Our target was a CBS domain-containing protein from Streptomycetaceae, with this sequence: MQIQYVMNTPPASVPRTTSLEEAAQHMARVGVGALPVVEDDRVVGIVTDRDLVVRAMARGLPPQTEVEKVMSNAPATVDSETAVAVALLVMRSVQVRHLPVVSEGRLVGMISFDDLFWQLTQQLSDLAAVVDAARKIPEVLRGAQQALLPHG

Our starting point was a 65-residue minibinder: FEFPFGYRDSRLPRPEIALLRLLERFIRYFERKARYGPYKPERNRRVARILKRVFRRLFRYFLSQ

Computed backbone of the complex, before any changes:
Amino acid sequence: MQIQYVMNTPPASVPRTTSLEEAAQHMARVGVGALPVVEDDRVVGIVTDRDLVVRAMARGLPPQTEVEKVMSNAPATVDSETAVAVALLVMRSVQVRHLPVVSEGRLVGMISFDDLFWQLTQQLSDLAAVVDAARKIPEVLRGAQQALLPHG
Amino acid sequence: FEFPFGYRDSRLPRPEIALLRLLERFIRYFERKARYGPYKPERNRRVARILKRVFRRLFRYFLSQ
Repeated sequence: MQIQYVMNTPPASVPRTTSLEEAAQHMARVGVGALPVVEDDRVVGIVTDRDLVVRAMARGLPPQTEVEKVMSNAPATVDSETAVAVALLVMRSVQVRHLPVVSEGRLVGMISFDDLFWQLTQQLSDLAAVVDAARKIPEVLRGAQQALLPHG
Repeated sequence: FEFPFGYRDSRLPRPEIALLRLLERFIRYFERKARYGPYKPERNRRVARILKRVFRRLFRYFLSQ
């Protein structure tokens, strides 16, 4: 299964010059804990809610500070055609929970560990439904089967 | 979520217990995210809910063997 089928699109992103306050508001509005920082659709950084707490608030930086002052430069990314399993290995190896997704060097999506787990839980739910359907005789057939079994 | 009484001390073989413990870990993770996390609380509750159903079903299946 390729990342492009499960990634968030279109990706929320911000320019380098976005204030910490605007980035936090954007995170809240979109419901994400990380935003890719882009220049001409190319990923130049990533900023997370943890960065805003640890690298900004903990250091007393004013809310007008630009995200490029606290972002991680040149973050790990994955190509849109990358397998989900490979993306998980990247997350583990680099110790990140969010990866920008790129195609031909440009940002096309975003994926998080929680998004991937959500996708897996949907597949588990579908598998459980298939198993339940295979175990249950269709109600119509069960009714016909009961009617055909003579009992006294 | 109330885990079945004694599931960690269950008569089940150790591989089955290890799988149930893995599910327990993710159930607790998504319950905490739903209760304390700032993002997508309903989705996180739904993940936890689905995992609890899987847990109960696997536990019952393993005990019936």

The site was mostly helical. The binder's two helices lay against the target's F117, W118 and T121, close to the target's charged R97, D114 and D115, while the loop between them reached the target's G31, V32, G33 and D49. Every structure here was predicted, and every change in binding was computed from those structures, with nothing measured. Substitutions were always made in the binder, on the best design so far, which I'll call the parent sequence.

The first trial paired D9->N with R21->E, and in this binder they left predicted binding about the same. Neither position, one in a loop and one in the first helix, had a lasting contact with the target before or after. The parent sequence stayed as it was.

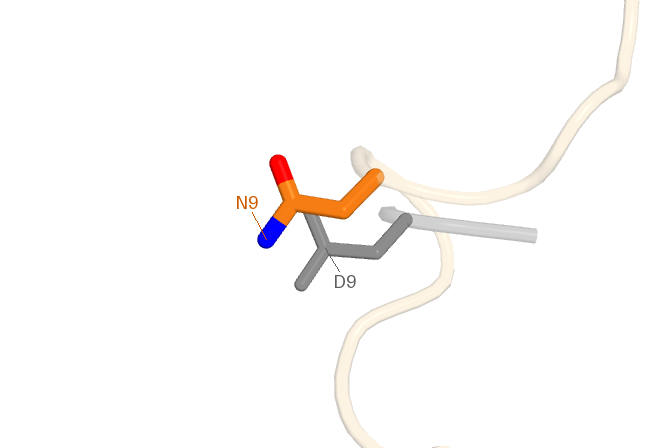
Here is D9->N, with no target residue near enough to draw; close-ups show old side chains in gray, new ones in orange and target residues in blue. Dashes in these pictures mark polar contacts in a single prediction; the description keeps to bonds found in a majority of the models.

Trial 2 was F30->W, in the first helix, and predicted affinity went up. Phenylalanine had rested against the target's F117. Tryptophan kept that contact and also reached the target's D114, although the binder's Y29 lost its hydrogen bond to that aspartate. The larger ring may have covered this patch more fully, and W30 was carried forward.

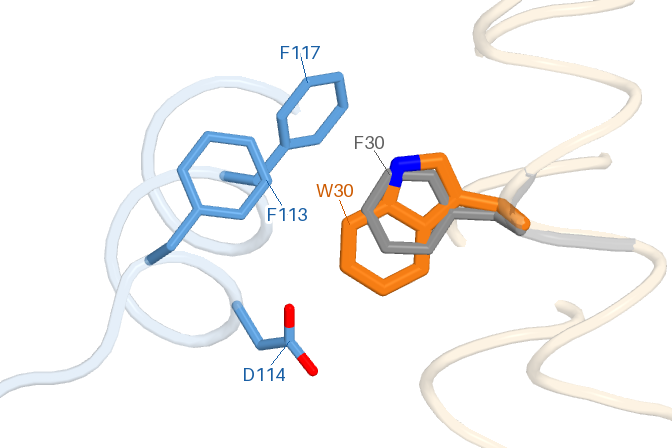
F30->W is shown beside the target's F113, D114 and F117, with the old binder laid onto the new pose.

In trial 3, R43->F was predicted to be strongly affinity-reducing. This second-helix arginine had formed a salt bridge with the target's D115 while lying against the target's W118. With phenylalanine, the binder could not be placed reliably. A ring can pack against tryptophan but cannot pair with a carboxylate, so the missing charge was a likely cause. R43 stayed.

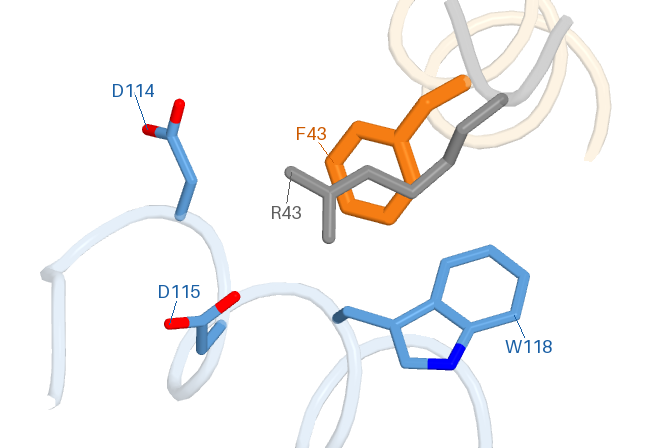
R43->F appears with the target's D114, D115 and W118.

Trial 4 combined G6->N, L19->D and V47->I, which together boosted modelled binding. Loop position 6 stayed clear of the target. In the first helix, L19 had made no consistent contact, whereas aspartate met the target's P138 and formed a salt bridge with its R142. In the second helix, isoleucine kept valine's contacts with the target's F117 and W118 but lost T121.

The binder also shifted, bringing its L22 against the target's L141, R142 and Q145 and breaking the salt bridge from its R57 to the target's D132. The new grip along the first helix plausibly helped, but I can't credit any one substitution. All three entered the parent sequence.

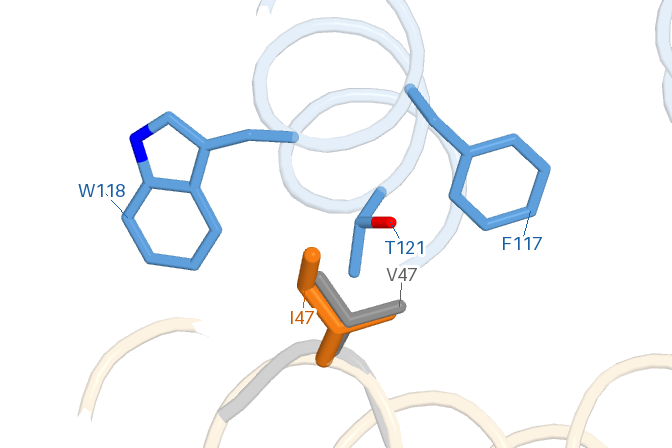
V47->I is drawn with the target's F117, W118 and T121.

Trial 5 was R43->Y, and predicted affinity fell sharply. Arginine's hold on the target's D115 and W118 gave way to a complex with no dependable arrangement. Tyrosine's hydroxyl was apparently no substitute for a positive charge, and the substitution was dropped.

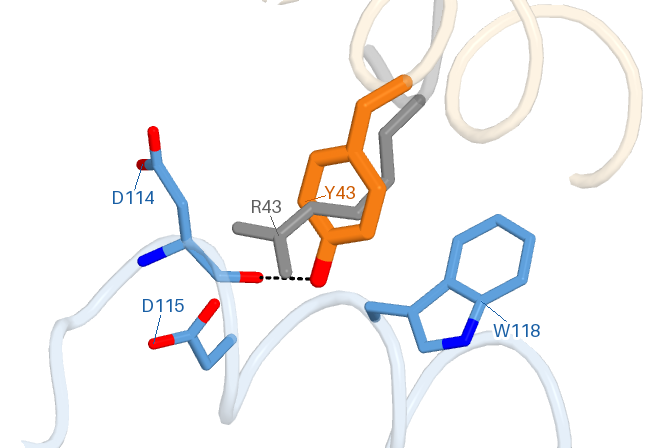
Here is R43->Y beside the target's D114, D115 and W118.

In trial 6, D19->V with L51->K was computed to be strongly affinity-reducing, and the binder's placement became uncertain. Valine removed the charge that had paired with the target's R142, while lysine put a charge where leucine had touched the target's hydrophobic F117. Either could have done the damage, and neither was kept.

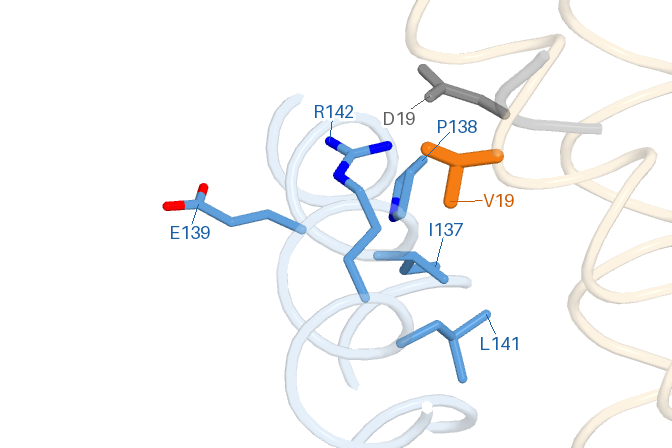
D19->V is shown near the target's P138, L141 and R142, with the variant laid onto the earlier design's pose.

Trial 7 brought K40->L, R46->K and L51->V, which greatly reduced predicted binding. Loop residue 40 had only grazed the target's G31 and V32, and now grazed just G31. K46 still met the target's W118, and V51 its F117. But the binder moved: its D19 left the target's P138 and R142, and its L22 left the target's L141, although its R57 regained the target's D132. Modest local changes thus seemed to loosen a distant part of the interface. The parent sequence stood.

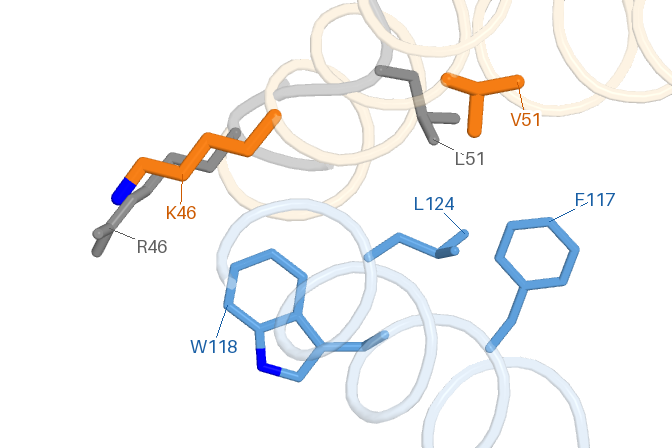
L51->V and R46->K appear with the target's F117, W118 and L124.

For trial 8, the E16->D, W30->F and I47->T variant, expected affinity went far down. Position 16 remained off the interface, and F30 kept the target's F117 but lost D114. Threonine only brushed the target's F117, W118 and T121, where isoleucine had packed against both rings. A smaller, polar side chain probably suited that aromatic surface poorly, though it wasn't tested alone. New contacts from the binder's L12 and P15 did not compensate, and the variant was set aside.

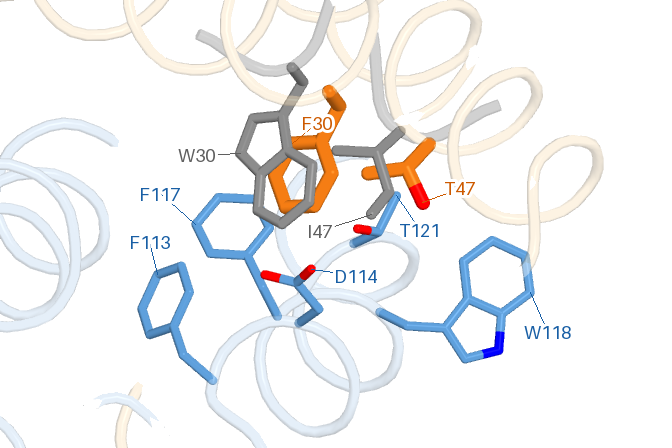
I47->T and W30->F are drawn with the target's D114, F117, W118 and T121.

In trial 9, V54->L, L58->F and Y61->E, all in the second helix, were together affinity-reducing in the prediction. Position 54 kept the target's L124 and I137, while position 58 kept the target's P138 and traded A134 for I137. Glutamate lost tyrosine's contact with the target's V131. That lost packing, or the extra bulk at 54 and 58, may have been responsible. None was retained.

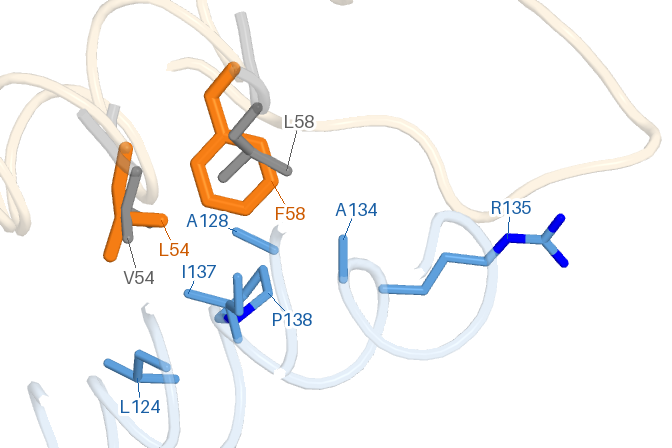
V54->L and L58->F are shown among the target's L124, A134, I137 and P138.

Trial 10 made W30->F alone, and in this binder it scarcely altered computed binding. Phenylalanine now reached the target's D114 and F117, just as tryptophan had, and the binder's Y29 regained its hydrogen bond to that aspartate. So tryptophan's earlier advantage seemed to depend on the surrounding design. The parent sequence kept W30.

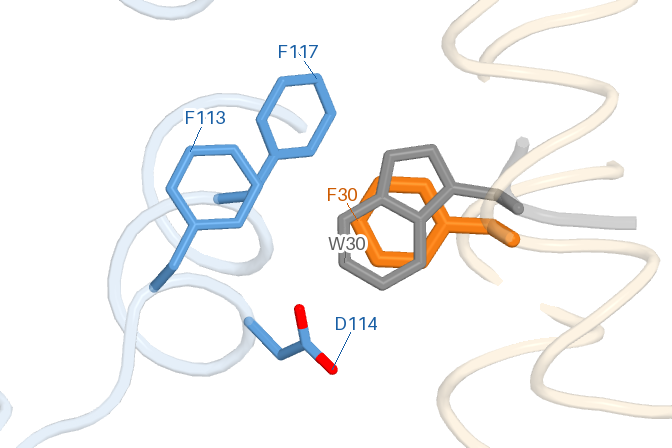
Here is W30->F with the target's F113, D114 and F117.

Trial 11 was Y39->T, in the connecting loop, and predicted affinity dropped steeply. Tyrosine had lain across the target's G31, V32, G33 and D49, hydrogen bonding to D49 and to the V32 backbone. Threonine touched only G31 and V32, without those bonds. The binder shifted too, and its D19 lost the target's P138 and R142. I'd infer that tyrosine's long reach anchored the whole arrangement, which a hydroxyl on a short side chain couldn't do. Y39 stayed.

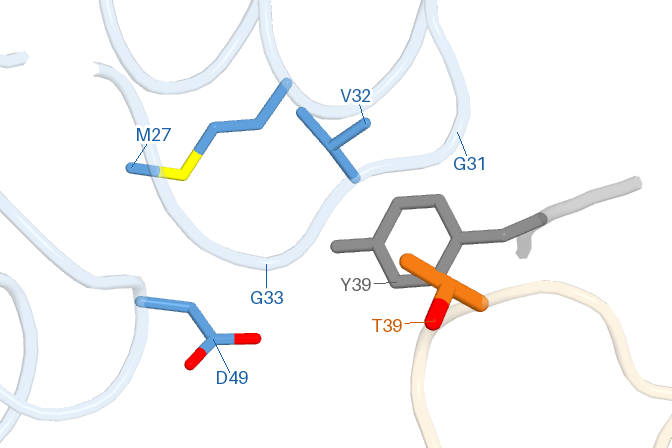
Y39->T appears beside the target's G31, V32, G33 and D49.

In trial 12, Y39->H, L51->S and R57->L were modelled as strongly affinity-reducing, and no trustworthy bound structure emerged. The old side chains had respectively bonded to the target's D49, packed against its F117 and bonded to its A128 backbone. Histidine is shorter than tyrosine, serine is small and polar, and leucine's side chain cannot donate a hydrogen bond, so any could have contributed. All were discarded.

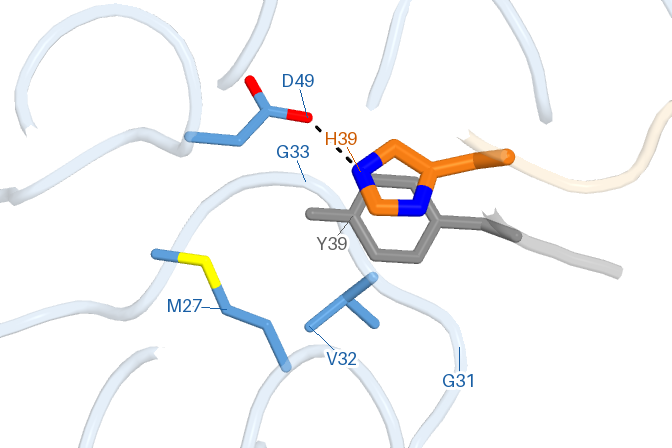
Y39->H is drawn with the target's G31, V32, G33 and D49.

Trial 13 paired R46->E with Y61->L, and they boosted predicted binding. Glutamate lay against the target's W118 as arginine had, so that contact survived a charge reversal. Tyrosine had touched the target's V131, whereas leucine met its A134 and R135. Nearby, the binder's L58 gained the target's I137 and the binder's F62 gained the target's P138, while the first helix gave up some packing. A snugger fit at the end of the second helix may explain the gain, though the substitutions weren't separated. Both joined the parent sequence.

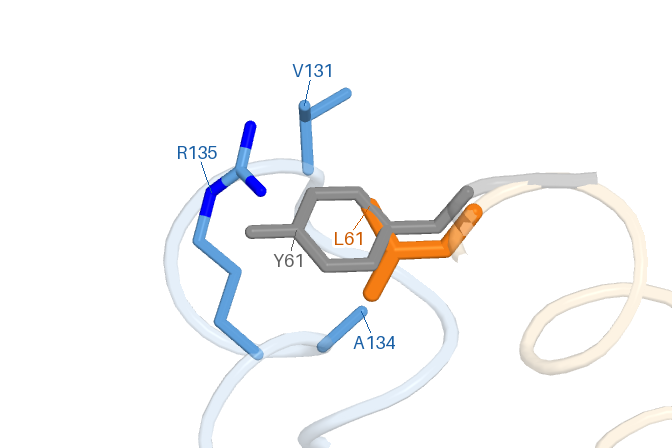
Y61->L is shown with the target's V131, A134 and R135.

For trial 14, L22->V with L23->Y, computed affinity went down a long way. Both leucines had touched the target's L141, and L22 also its Q145. Neither replacement held a contact, the binder moved, and its D19 lost the salt bridge to the target's R142. Shortening one side chain and enlarging its neighbour probably spoiled the fit, so the leucines remained.

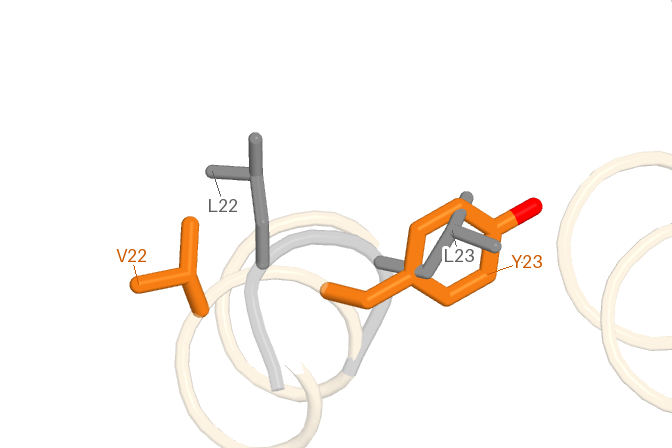
L22->V and L23->Y appear with the old binder laid onto the new pose and no target residue near enough to draw.

In trial 15, R21->E with W30->F was predicted to be strongly affinity-reducing, with no reliable placement of the binder. R21 had made no stable contact, while W30 had covered the target's D114 and F117. Each substitution had appeared in a neutral trial earlier, and the contacts don't explain this result. The parent sequence was unchanged.

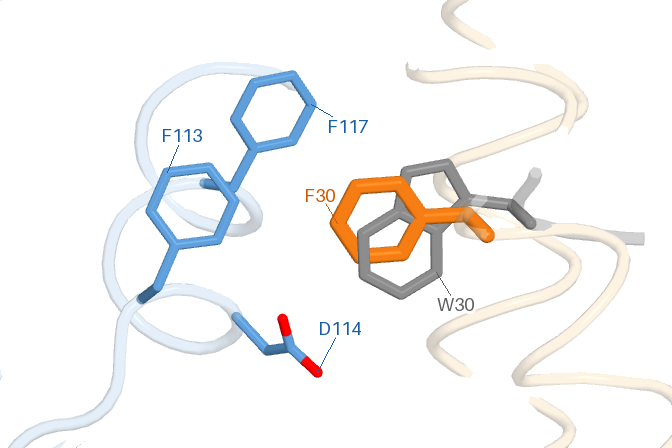
W30->F is drawn beside the target's F113, D114 and F117.

Trial 16 combined F26->Y and W30->I, which greatly reduced modelled binding and left the bound arrangement in doubt. The binder's F26 had sat among the target's F117, L141 and L149, a greasy setting where a hydroxyl may be costly. Isoleucine, meanwhile, removed the ring that had covered the target's D114 and F117. I can't divide the blame, and neither was adopted.

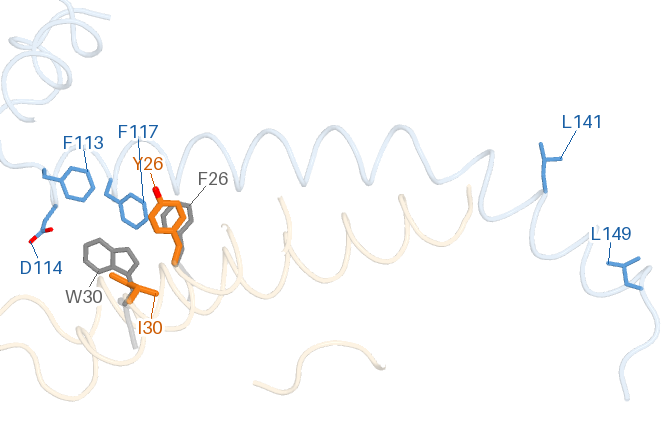
F26->Y and W30->I are shown with the target's D114, F117, L141 and L149.

Trial 17 was L22->A, Y39->A and L61->F, and predicted affinity fell heavily, with no convincing complex. The alanines removed side chains that had reached the target's L141 and Q145 at one end, and its G31 to G33 loop and D49 at the other. Phenylalanine added bulk where leucine had met the target's A134 and R135. The loss at 39 fitted what threonine had shown, though the others may have contributed. None was carried forward.

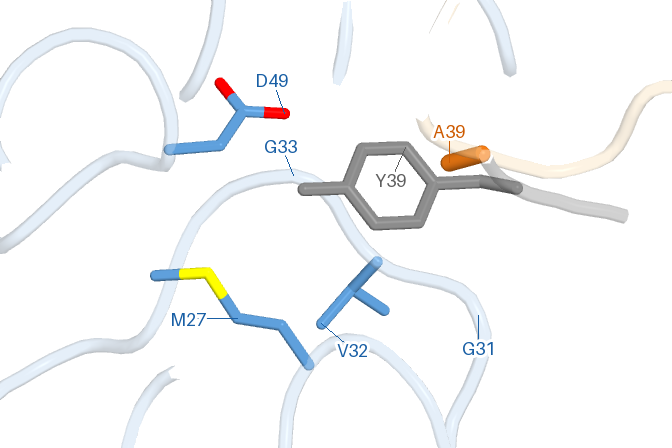
Y39->A appears with the target's G31, V32, G33 and D49.

The best design overall was therefore the one from trial 13: FEFPFNYRDSRLPRPEIADLRLLERFIRYWERKARYGPYKPERNREIARILKRVFRRLFRLFLSQ

It carried G6->N, L19->D, F30->W, R46->E, V47->I and Y61->L. It was predicted to bind far better than the starting design, with a confidently modelled interface.

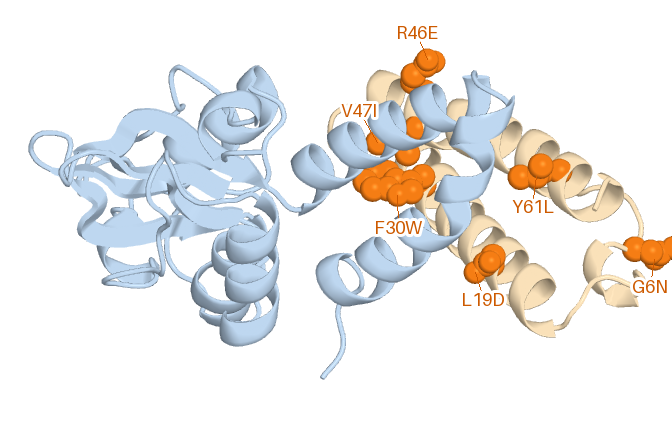
The whole final complex shows the target in pale blue, the binder in pale orange and the side chains that differ from the start as orange spheres.

So what did this target want from a binder? Most clearly, the predictions favored tyrosine at binder position 39, reaching across the target's loop to D49, and arginine at 43, pairing with the target's D115. Single substitutions, threonine at 39 or aromatics at 43, were very costly. Around the target's F117 and W118, the predictions favored hydrophobic binder residues: F26, I47, L51 and an aromatic ring at 30, where tryptophan was the safer choice.

Further along, they favored an acidic residue at binder position 19 facing the target's R142, leucines at 22 and 23 against the target's L141, and aliphatic side chains at 54, 58 and 61. That advice rests on combined substitutions, as does the case for avoiding polar or charged residues at 47 and 51. Finally, the predictions counselled against assuming that substitutions tolerated separately will be tolerated together.